# Substitutions in an antibody Fv designed against a ChsH2 OB-fold protein

The target is the ChsH2 C-terminal OB-fold domain-containing protein from Alphaproteobacteria.

Target sequence: MHPEQDYLAFLTEGRFMLQRAQGSGTYVFHPRVAAPGTGESDLEWVEASGDGVVYSTTVVRNKPPAEDYNVALIDLAEGVRMMGRVVGMDPAAVAIGMKVKAQVGEIDGKPAVLFTRVGA

Starting Fv, numbered sequentially along each chain: VH: QVQLVQSGAEVKKPGASVKVSCKASGYTFAKNFINWVRQAPGQGLEWMGWIFPALEYANYAQKVQGRVTMTADTSTSTAYMDLRSLRSDDTAVYYCARILGFIRSEDDYDLDVWGQGTTVTVSS VL: DIVMTQTPLSLSVTPGQPASISCKSSQSLSFFLFPTQYYWYLQKPGQPPQLLIYEVSNRFSGVPDRFSGSGSGTDFTLKISRVEAEDVGIYYCMQLSYSSGTFGQGTKVEIK

Co-folded model of the target and the binder:
């Protein structure tokens, strides 16, 4: 099993997938061979809803011509927390409690999960 | 100027825990990843994981997953690596490092900084 | 996990002669948040590693221009155009990504 390779292959197909422990039904992120805490190794891939809420956020400032960008922790509806970028808005305006939706997009021409504000 | 200063050497018995500290100065601690890397005697470098202090979000190497916790205190600019259930093959020098190019900010451009290392010896 | 394989594991070089170290990753690397980064480090005895090359081919500040890095896909190379006595040590390639980090096994370079 190569969980990092599998995750990235799914992204290349335009799919945002999460692992879930088959015994407990607990979701897992970042990709791994066993669930943290329980040690369950019977993990399956499940399509993520893409629904999330910003738990915390910061701005990474860059030297021009590179642009500033947002880095946030997102609480996914599945009960896991992941680091991500909120895009499509001023990176400094991203706020704790903001509802976001995941989509597969690109960073530097490579597939990545990006988040956009919902209902603004 | 810019430096990472680690806590002192530790001697532990199998089954114990060790917590290594890494105090940063001279750069923006909160918005830069801290990596933990170890090196057993006569062996190569082994990456253990990283933490992003502003979000206190960590990712661990699979070999140590479940035994390691990485934390950071942005108010003291200090990162910590706690390794539990120690075994003799955990004997190593442990480094913290701010590695260039992973995330860059205007305040910390072109910085690659390693701590001096912390020797942890696990023996019965 | 991604494996970084260095060749050779040991080099004995006459001073002033070139040296070349190869590093191969077990897969072509992508990322989902930050680009995977590739590095070359030199570790001298009793010291922490010191950075030579970042982002495949960029020399770190203060690194002599006799060091050069290149590569794409899974294949990366460090070249030293003229090895000097101060270049002795163990060279490591490294990949670092959002999901993992991996060092190569190291290449010991020594002077004949």

Every structure here, and every gain, loss or tie in binding, is computed rather than measured.

## CDR-H2 and CDR-L1

True or false: with heavy-chain tyrosine 57 to valine and light-chain phenylalanine 31 to leucine, predicted binding falls below the starting design's.

Result: True, it falls. Originally, heavy-chain Tyr57 rests against target Leu73 and Met83, and light-chain Phe31 against target Ile107 and Lys110. The smaller replacements may cover these patches poorly, but the candidate yields no reliable structure to check.

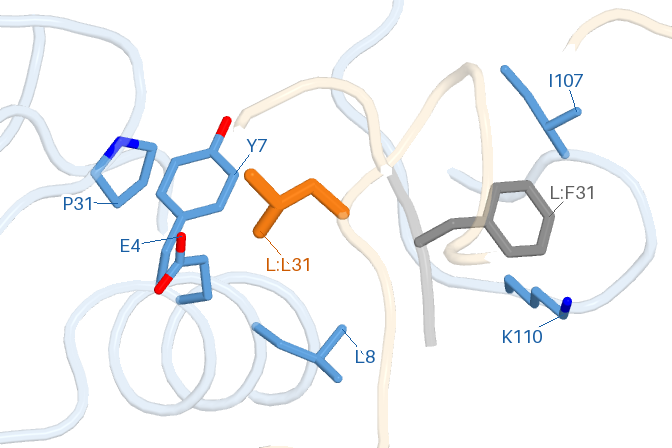
Light-chain phenylalanine 31 to leucine (old side chain gray, new orange), with target residues including Ile107 and Lys110 in blue. The close-ups each come from a single predicted structure, whose polar contacts are dashed; the discussion ignores those that don't recur across predictions.

Is heavy-chain phenylalanine 52 to tryptophan, with light-chain phenylalanine 34 to proline, favourable or unfavourable?

Result: Unfavourable in the prediction, so the starting design stays. Both phenylalanines touch target Met83, and the candidate cannot be placed with confidence. Tryptophan may crowd the site, or proline may sacrifice packing and bend its loop.

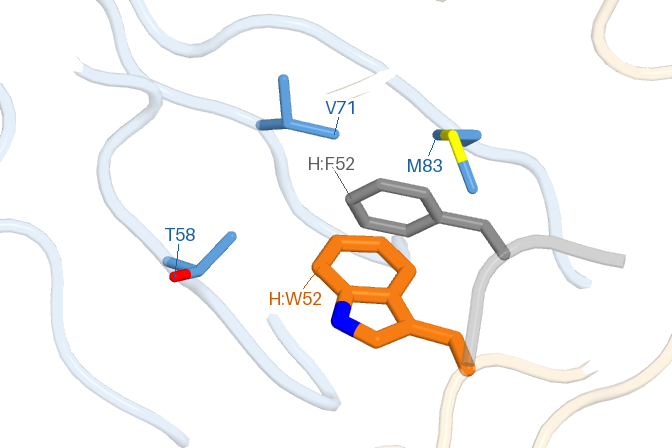
Heavy-chain phenylalanine 52 to tryptophan, beside target Thr58, Val71 and Met83.

Do heavy-chain tyrosine 57 to phenylalanine and light-chain phenylalanine 32 to glycine leave affinity unchanged?

Result: No, predicted affinity increases, and both substitutions are kept. Heavy-chain Phe57 retains target Leu73 and Met83 and adds Arg81. Light-chain Gly32 gives up packing against target Tyr7 and Phe29, but light-chain Leu29 and Phe31 gain contacts with the target helix at Glu4, Gln5 and Tyr7. Removing the ring may let the loop settle there.

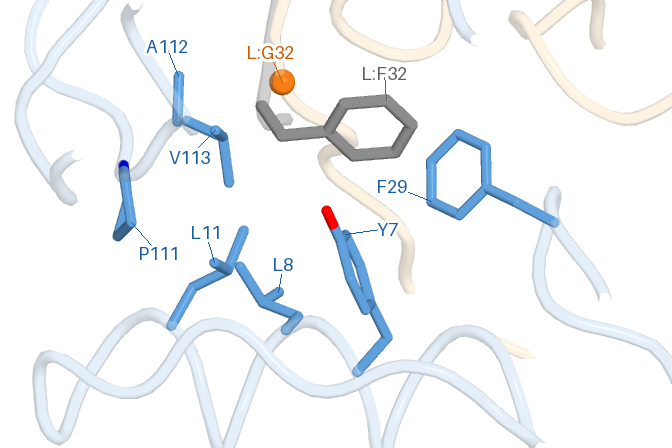
Light-chain phenylalanine 32 to glycine, with target Tyr7, Phe29, Pro111 and Ala112.

## CDR-H3 and the target helix

Can heavy-chain serine 105 to asparagine, with light-chain leucine 29 to valine, be regarded as beneficial?

Result: Yes, modelled binding improves, making this the best design so far. Heavy-chain Asn105, like the serine, only brushes the target. Light-chain Val29 keeps target Glu4 and Gln5 and adds Leu8, while light-chain Phe31 reaches target Leu11. Fuller hydrophobic coverage of the helix may contribute.

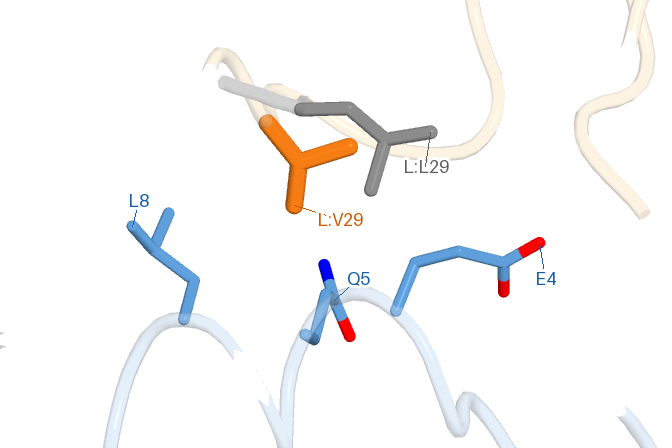
Light-chain leucine 29 to valine, beside target Glu4, Gln5 and Leu8.

Is binding impaired by heavy-chain arginine 104 to lysine together with heavy-chain leucine 111 to glutamate?

Result: Not at all; predicted binding is greatly enhanced, and both carry forward. Where heavy-chain Arg104 grazes the target, Lys104 hydrogen-bonds through its backbone to target Tyr69. Heavy-chain Glu106 also gains packing against target Arg61. Heavy-chain position 111 has no steady contact before or after, so the benefit may come through loop shape.

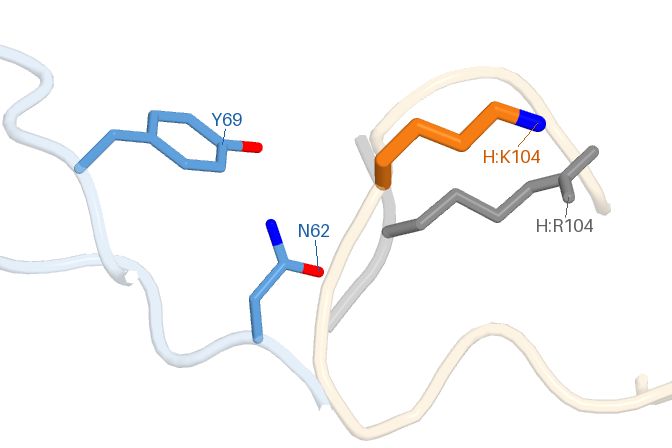
Heavy-chain arginine 104 to lysine, beside target Asn62 and Tyr69.

Suppose you are deciding whether to order heavy-chain asparagine 59 to histidine with light-chain phenylalanine 31 to proline. Is it better or worse than the best design so far?

Result: Worse; predicted binding drops. Heavy-chain His59 preserves the hydrogen bond to target His30. However, light-chain Phe31 covers target Glu4, Tyr7, Leu8 and Leu11, whereas proline scarcely reaches Leu8. Light-chain Val29 loses its contacts there too, suggesting that the loop lets go of the helix.

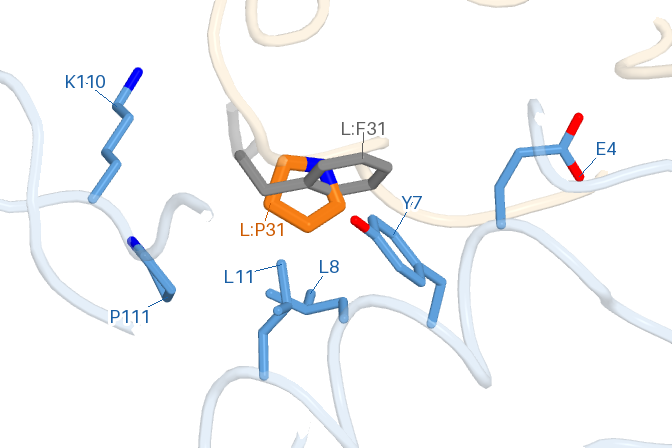
Light-chain phenylalanine 31 to proline, with target Glu4, Tyr7, Leu8 and Leu11.

## The target strands and the Pro111 region

True or false: heavy-chain leucine 55 to isoleucine, with light-chain glycine 32 to glutamate, weakens binding.

Result: True, predicted binding is far weaker. Heavy-chain Ile55 gains target Met83 but loses Thr58, Val71 and Ala72, perhaps because its branching fits the strands poorly. Light-chain Glu32 loses glycine's backbone-to-backbone hydrogen bond with target Pro111. Either loss could matter.

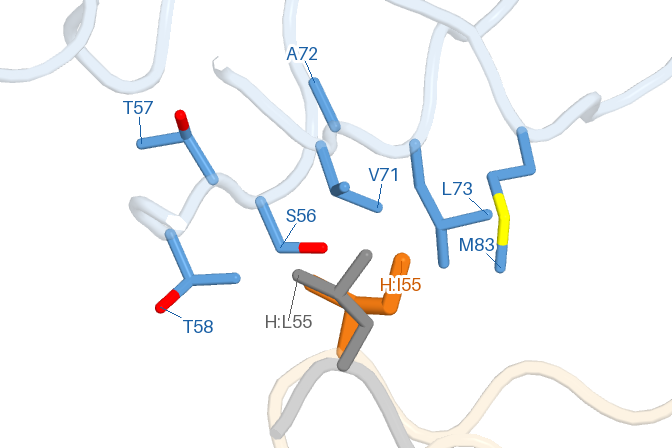
Heavy-chain leucine 55 to isoleucine, with target Thr58, Val71, Ala72 and Leu73.

Is heavy-chain asparagine 105 to aspartate, with light-chain glycine 32 to phenylalanine, favourable or unfavourable?

Result: Unfavourable for computed binding. Heavy-chain Asp105 gains a salt bridge to target Arg61, and light-chain Phe32 trades the bond with target Pro111 for packing against Tyr7, Phe29 and Pro31. Meanwhile, heavy-chain Lys31 and Lys104 lose hydrogen bonds to target Thr58 and Tyr69, respectively. The new contacts apparently fail to compensate.

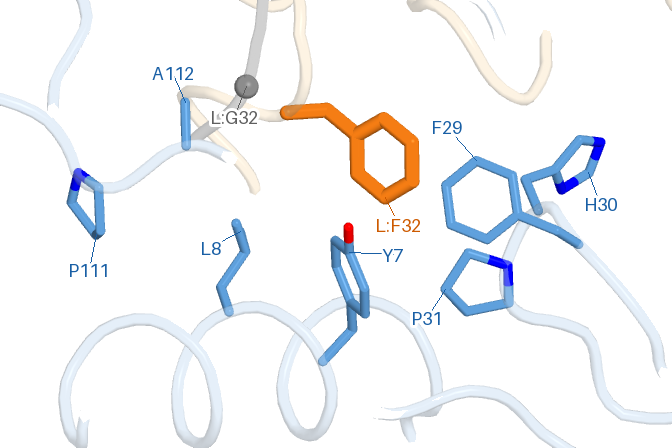
Light-chain glycine 32 to phenylalanine, with target Tyr7, Phe29, Pro31 and Pro111.

## Target His30, Met83 and the light-chain loops

Do light-chain threonine 36 to proline and light-chain serine 99 to leucine leave affinity intact?

Result: No, predicted affinity drops. Light-chain Ser99 hydrogen-bonds to target His30; leucine lacks the hydroxyl and lies against target Glu4 and Pro31 instead. Light-chain position 36 makes no steady contact in either form, so any effect there is probably indirect.

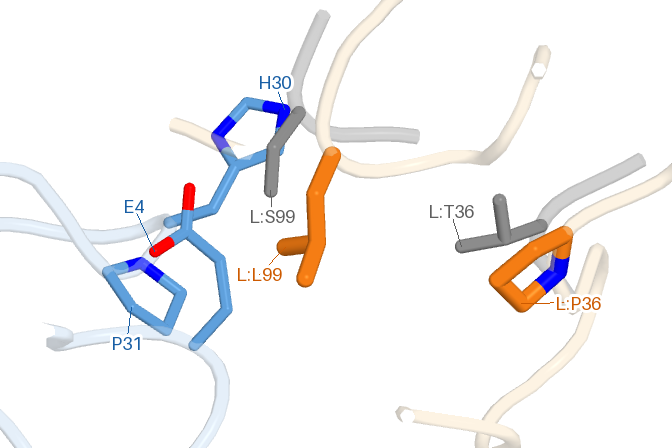
Light-chain serine 99 to leucine and threonine 36 to proline, with target Glu4, His30 and Pro31.

Can heavy-chain phenylalanine 33 to lysine, with light-chain glycine 32 to asparagine, be considered beneficial?

Result: No, it is predicted to be highly detrimental. Beforehand, heavy-chain Phe33 touches target Met83 and light-chain Gly32 bonds to target Pro111. The candidate has no dependable placement, so the cause is uncertain, though a charge would plausibly suit the nonpolar methionine poorly.

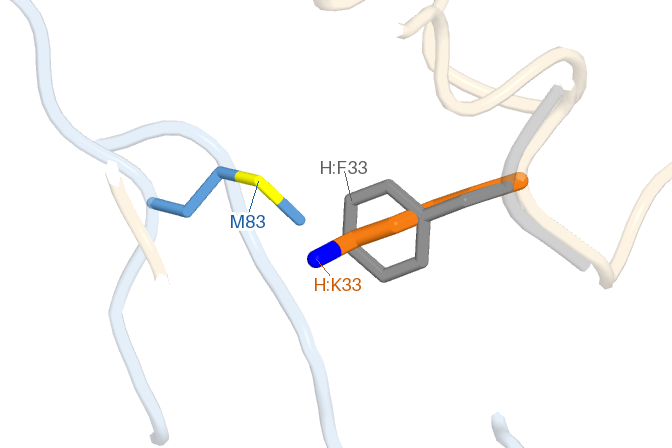
Heavy-chain phenylalanine 33 to lysine, overlaid on the earlier design's pose beside target Met83.

Is binding impaired by light-chain serine 30 to leucine with light-chain phenylalanine 31 to tyrosine?

Result: No, predicted binding is about the same, and the best design so far stays. Light-chain Leu30 touches target Lys110 as serine does, and light-chain Tyr31 covers the same helix residues as phenylalanine. Either ring seems to serve, although light-chain Val29 loses target Leu8 and light-chain Ser99 loses its bond to target His30.

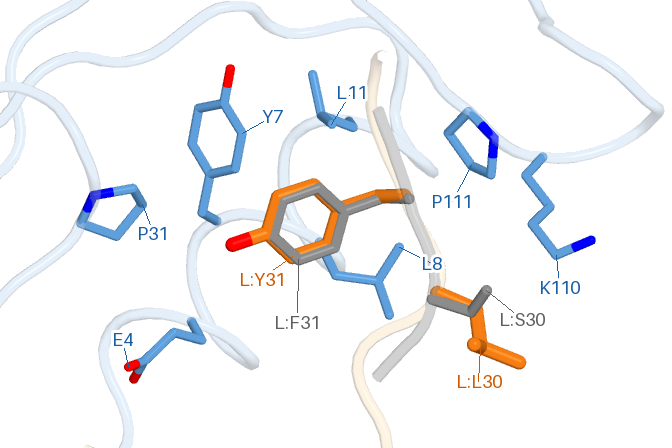
Light-chain serine 30 to leucine and phenylalanine 31 to tyrosine, with target Tyr7, Leu8, Leu11 and Lys110.

You are considering ordering heavy-chain glutamate 106 to phenylalanine with light-chain tyrosine 98 to arginine. Should you expect better or worse binding?

Result: Far worse, by prediction. Heavy-chain Glu106 pairs backbones with target Arg61. Light-chain Tyr98 nestles against target Phe29, His30 and Met83 and hydrogen-bonds to the Met83 backbone. Arginine may be a poor substitute for that ring, but no trustworthy complex emerges to confirm this.

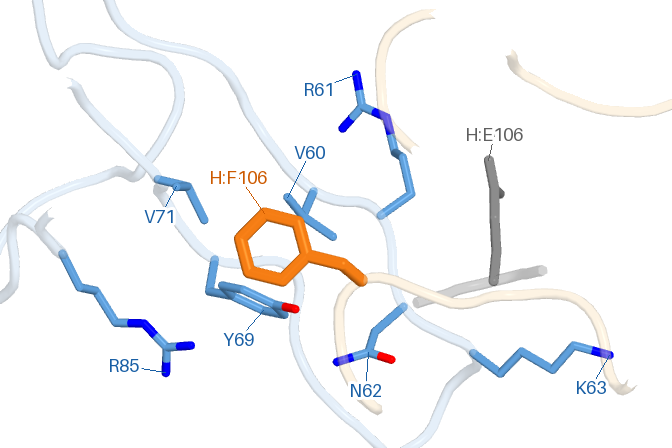
Heavy-chain glutamate 106 to phenylalanine, overlaid on the earlier design's pose near target Arg61, Asn62 and Lys63.

## The centre and rim of the interface

True or false: with heavy-chain leucine 55 to tyrosine and light-chain glutamine 27 to leucine, the candidate falls short of the best design so far.

Result: True, modelled binding is much weaker. Heavy-chain Tyr55 adds hydrogen bonds to the target backbone at Thr57 and Val71 but loses leucine's packing against Thr58, Val71 and Ala72. Light-chain Leu27 still meets the helix, without glutamine's hydrogen bonds to target Glu4 and Gln5. Both sites may prefer their earlier chemistry.

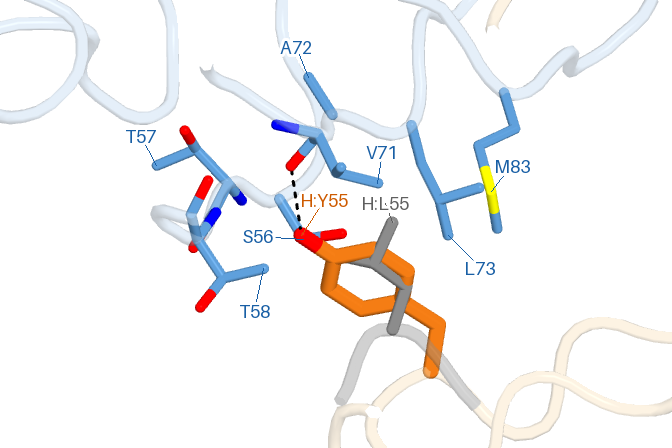
Heavy-chain leucine 55 to tyrosine, with target Thr57, Val71, Leu73 and Met83.

Is heavy-chain asparagine 59 to glycine, with heavy-chain tyrosine 109 to arginine, favourable or unfavourable?

Result: Strongly unfavourable for predicted binding. Glycine removes the hydrogen bond to target His30, and arginine loses tyrosine's faint contact with target Lys63, possibly through charge repulsion. Heavy-chain Lys31 and Trp50 also lose target Thr58 and Met83, respectively, suggesting a wider disturbance.

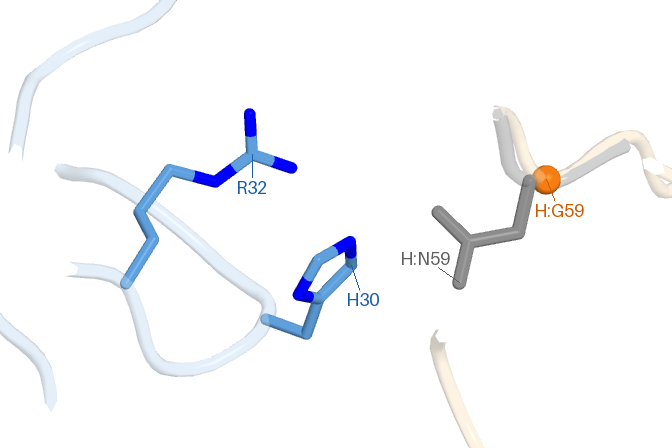
Heavy-chain asparagine 59 to glycine, with target His30 and Arg32.

Does affinity stay intact with heavy-chain phenylalanine 33 to leucine and light-chain serine 99 to leucine?

Result: No, computed affinity drops sharply. Heavy-chain Leu33 loses the ring's contact with target Met83, probably for lack of reach. Light-chain Leu99 still touches target His30, but without serine's hydrogen bond.

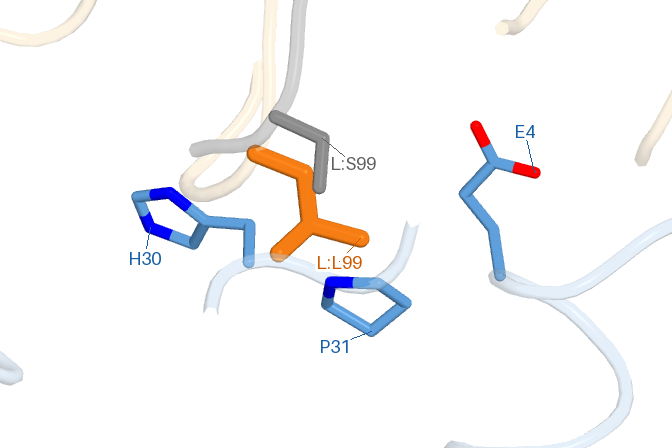
Light-chain serine 99 to leucine, beside target Glu4, His30 and Pro31.

Can light-chain leucine 33 to tyrosine, with light-chain serine 99 to glycine, be regarded as beneficial?

Result: No, it is very detrimental to modelled binding. Light-chain Leu33 lies against target Gly84 and Arg85, and light-chain Ser99 against target His30. Neither replacement holds a steady contact, and the antibody shifts on the target, perhaps because tyrosine cannot fit leucine's space.

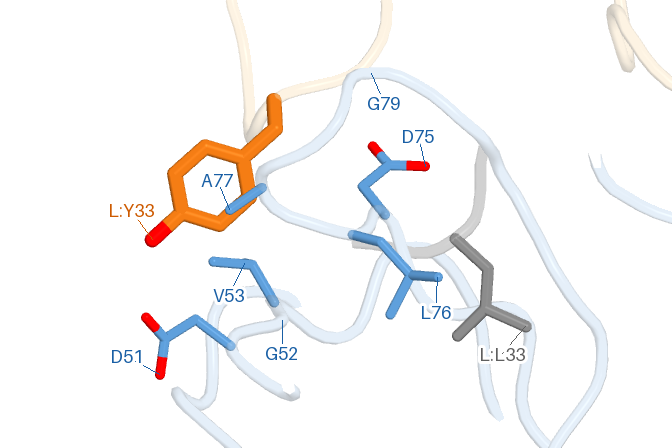
Light-chain leucine 33 to tyrosine, with the earlier binder overlaid on the new pose near target Val53, Asp75 and Leu76.

Is binding impaired by heavy-chain glutamate 106 to tyrosine with light-chain phenylalanine 31 to methionine?

Result: Yes, predicted binding is impaired. Heavy-chain Tyr106 keeps the backbone bond to target Arg61 and extends to Lys63 and Pro64. Light-chain Met31 holds target Tyr7 and Leu11 but loses Glu4 and Leu8, suggesting that a flexible chain covers the helix less well than a ring. Heavy-chain Lys31 also loses target Thr58.

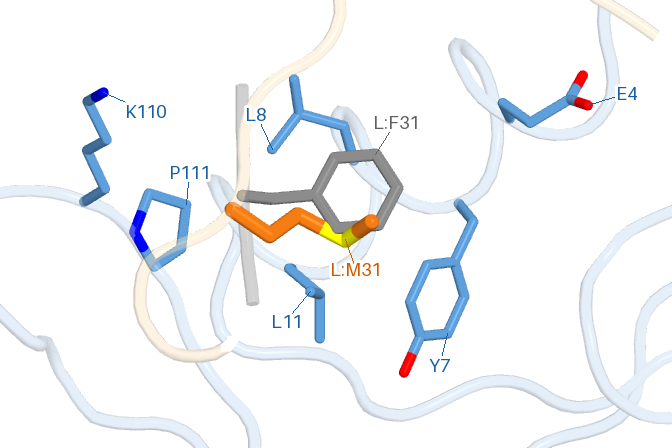
Light-chain phenylalanine 31 to methionine, with target Glu4, Tyr7, Leu8 and Leu11.

## The whole interface

The best design overall carries heavy-chain Phe57, Lys104, Asn105 and Glu111 with light-chain Val29 and Gly32. It is predicted to bind far better than the starting design.

Final sequence: VH: QVQLVQSGAEVKKPGASVKVSCKASGYTFAKNFINWVRQAPGQGLEWMGWIFPALEFANYAQKVQGRVTMTADTSTSTAYMDLRSLRSDDTAVYYCARILGFIKNEDDYDEDVWGQGTTVTVSS VL: DIVMTQTPLSLSVTPGQPASISCKSSQSVSFGLFPTQYYWYLQKPGQPPQLLIYEVSNRFSGVPDRFSGSGSGTDFTLKISRVEAEDVGIYYCMQLSYSSGTFGQGTKVEIK

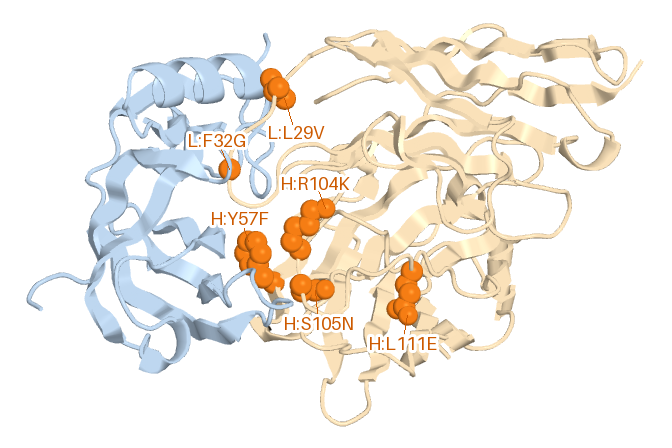
The final complex, with target pale blue, binder pale orange and side chains that differ from the start as orange spheres.

Because the substitutions come in pairs, preferences at single positions are inferences. The predictions favour aromatic rings around target Met83, from heavy-chain Phe33, Trp50, Phe52 and Phe57 and light-chain Phe34 and Tyr98, flanked by heavy-chain Leu55 and light-chain Leu33. Near the target helix, they favour light-chain Val29, phenylalanine or tyrosine at 31, and glycine at 32.

They also favour polar side chains that supply hydrogen bonds: heavy-chain Asn59 and light-chain Ser99 to target His30, heavy-chain Lys31 to target Thr58, and light-chain Gln27 to the helix. CDR-H3 fares best with its backbone bonded to target Arg61 and Tyr69.

The predictions argue against putting charged or smaller residues in the aromatic cluster, reshaping its flanking leucines, enlarging light-chain Gly32, or gaining new contacts at the cost of several established ones.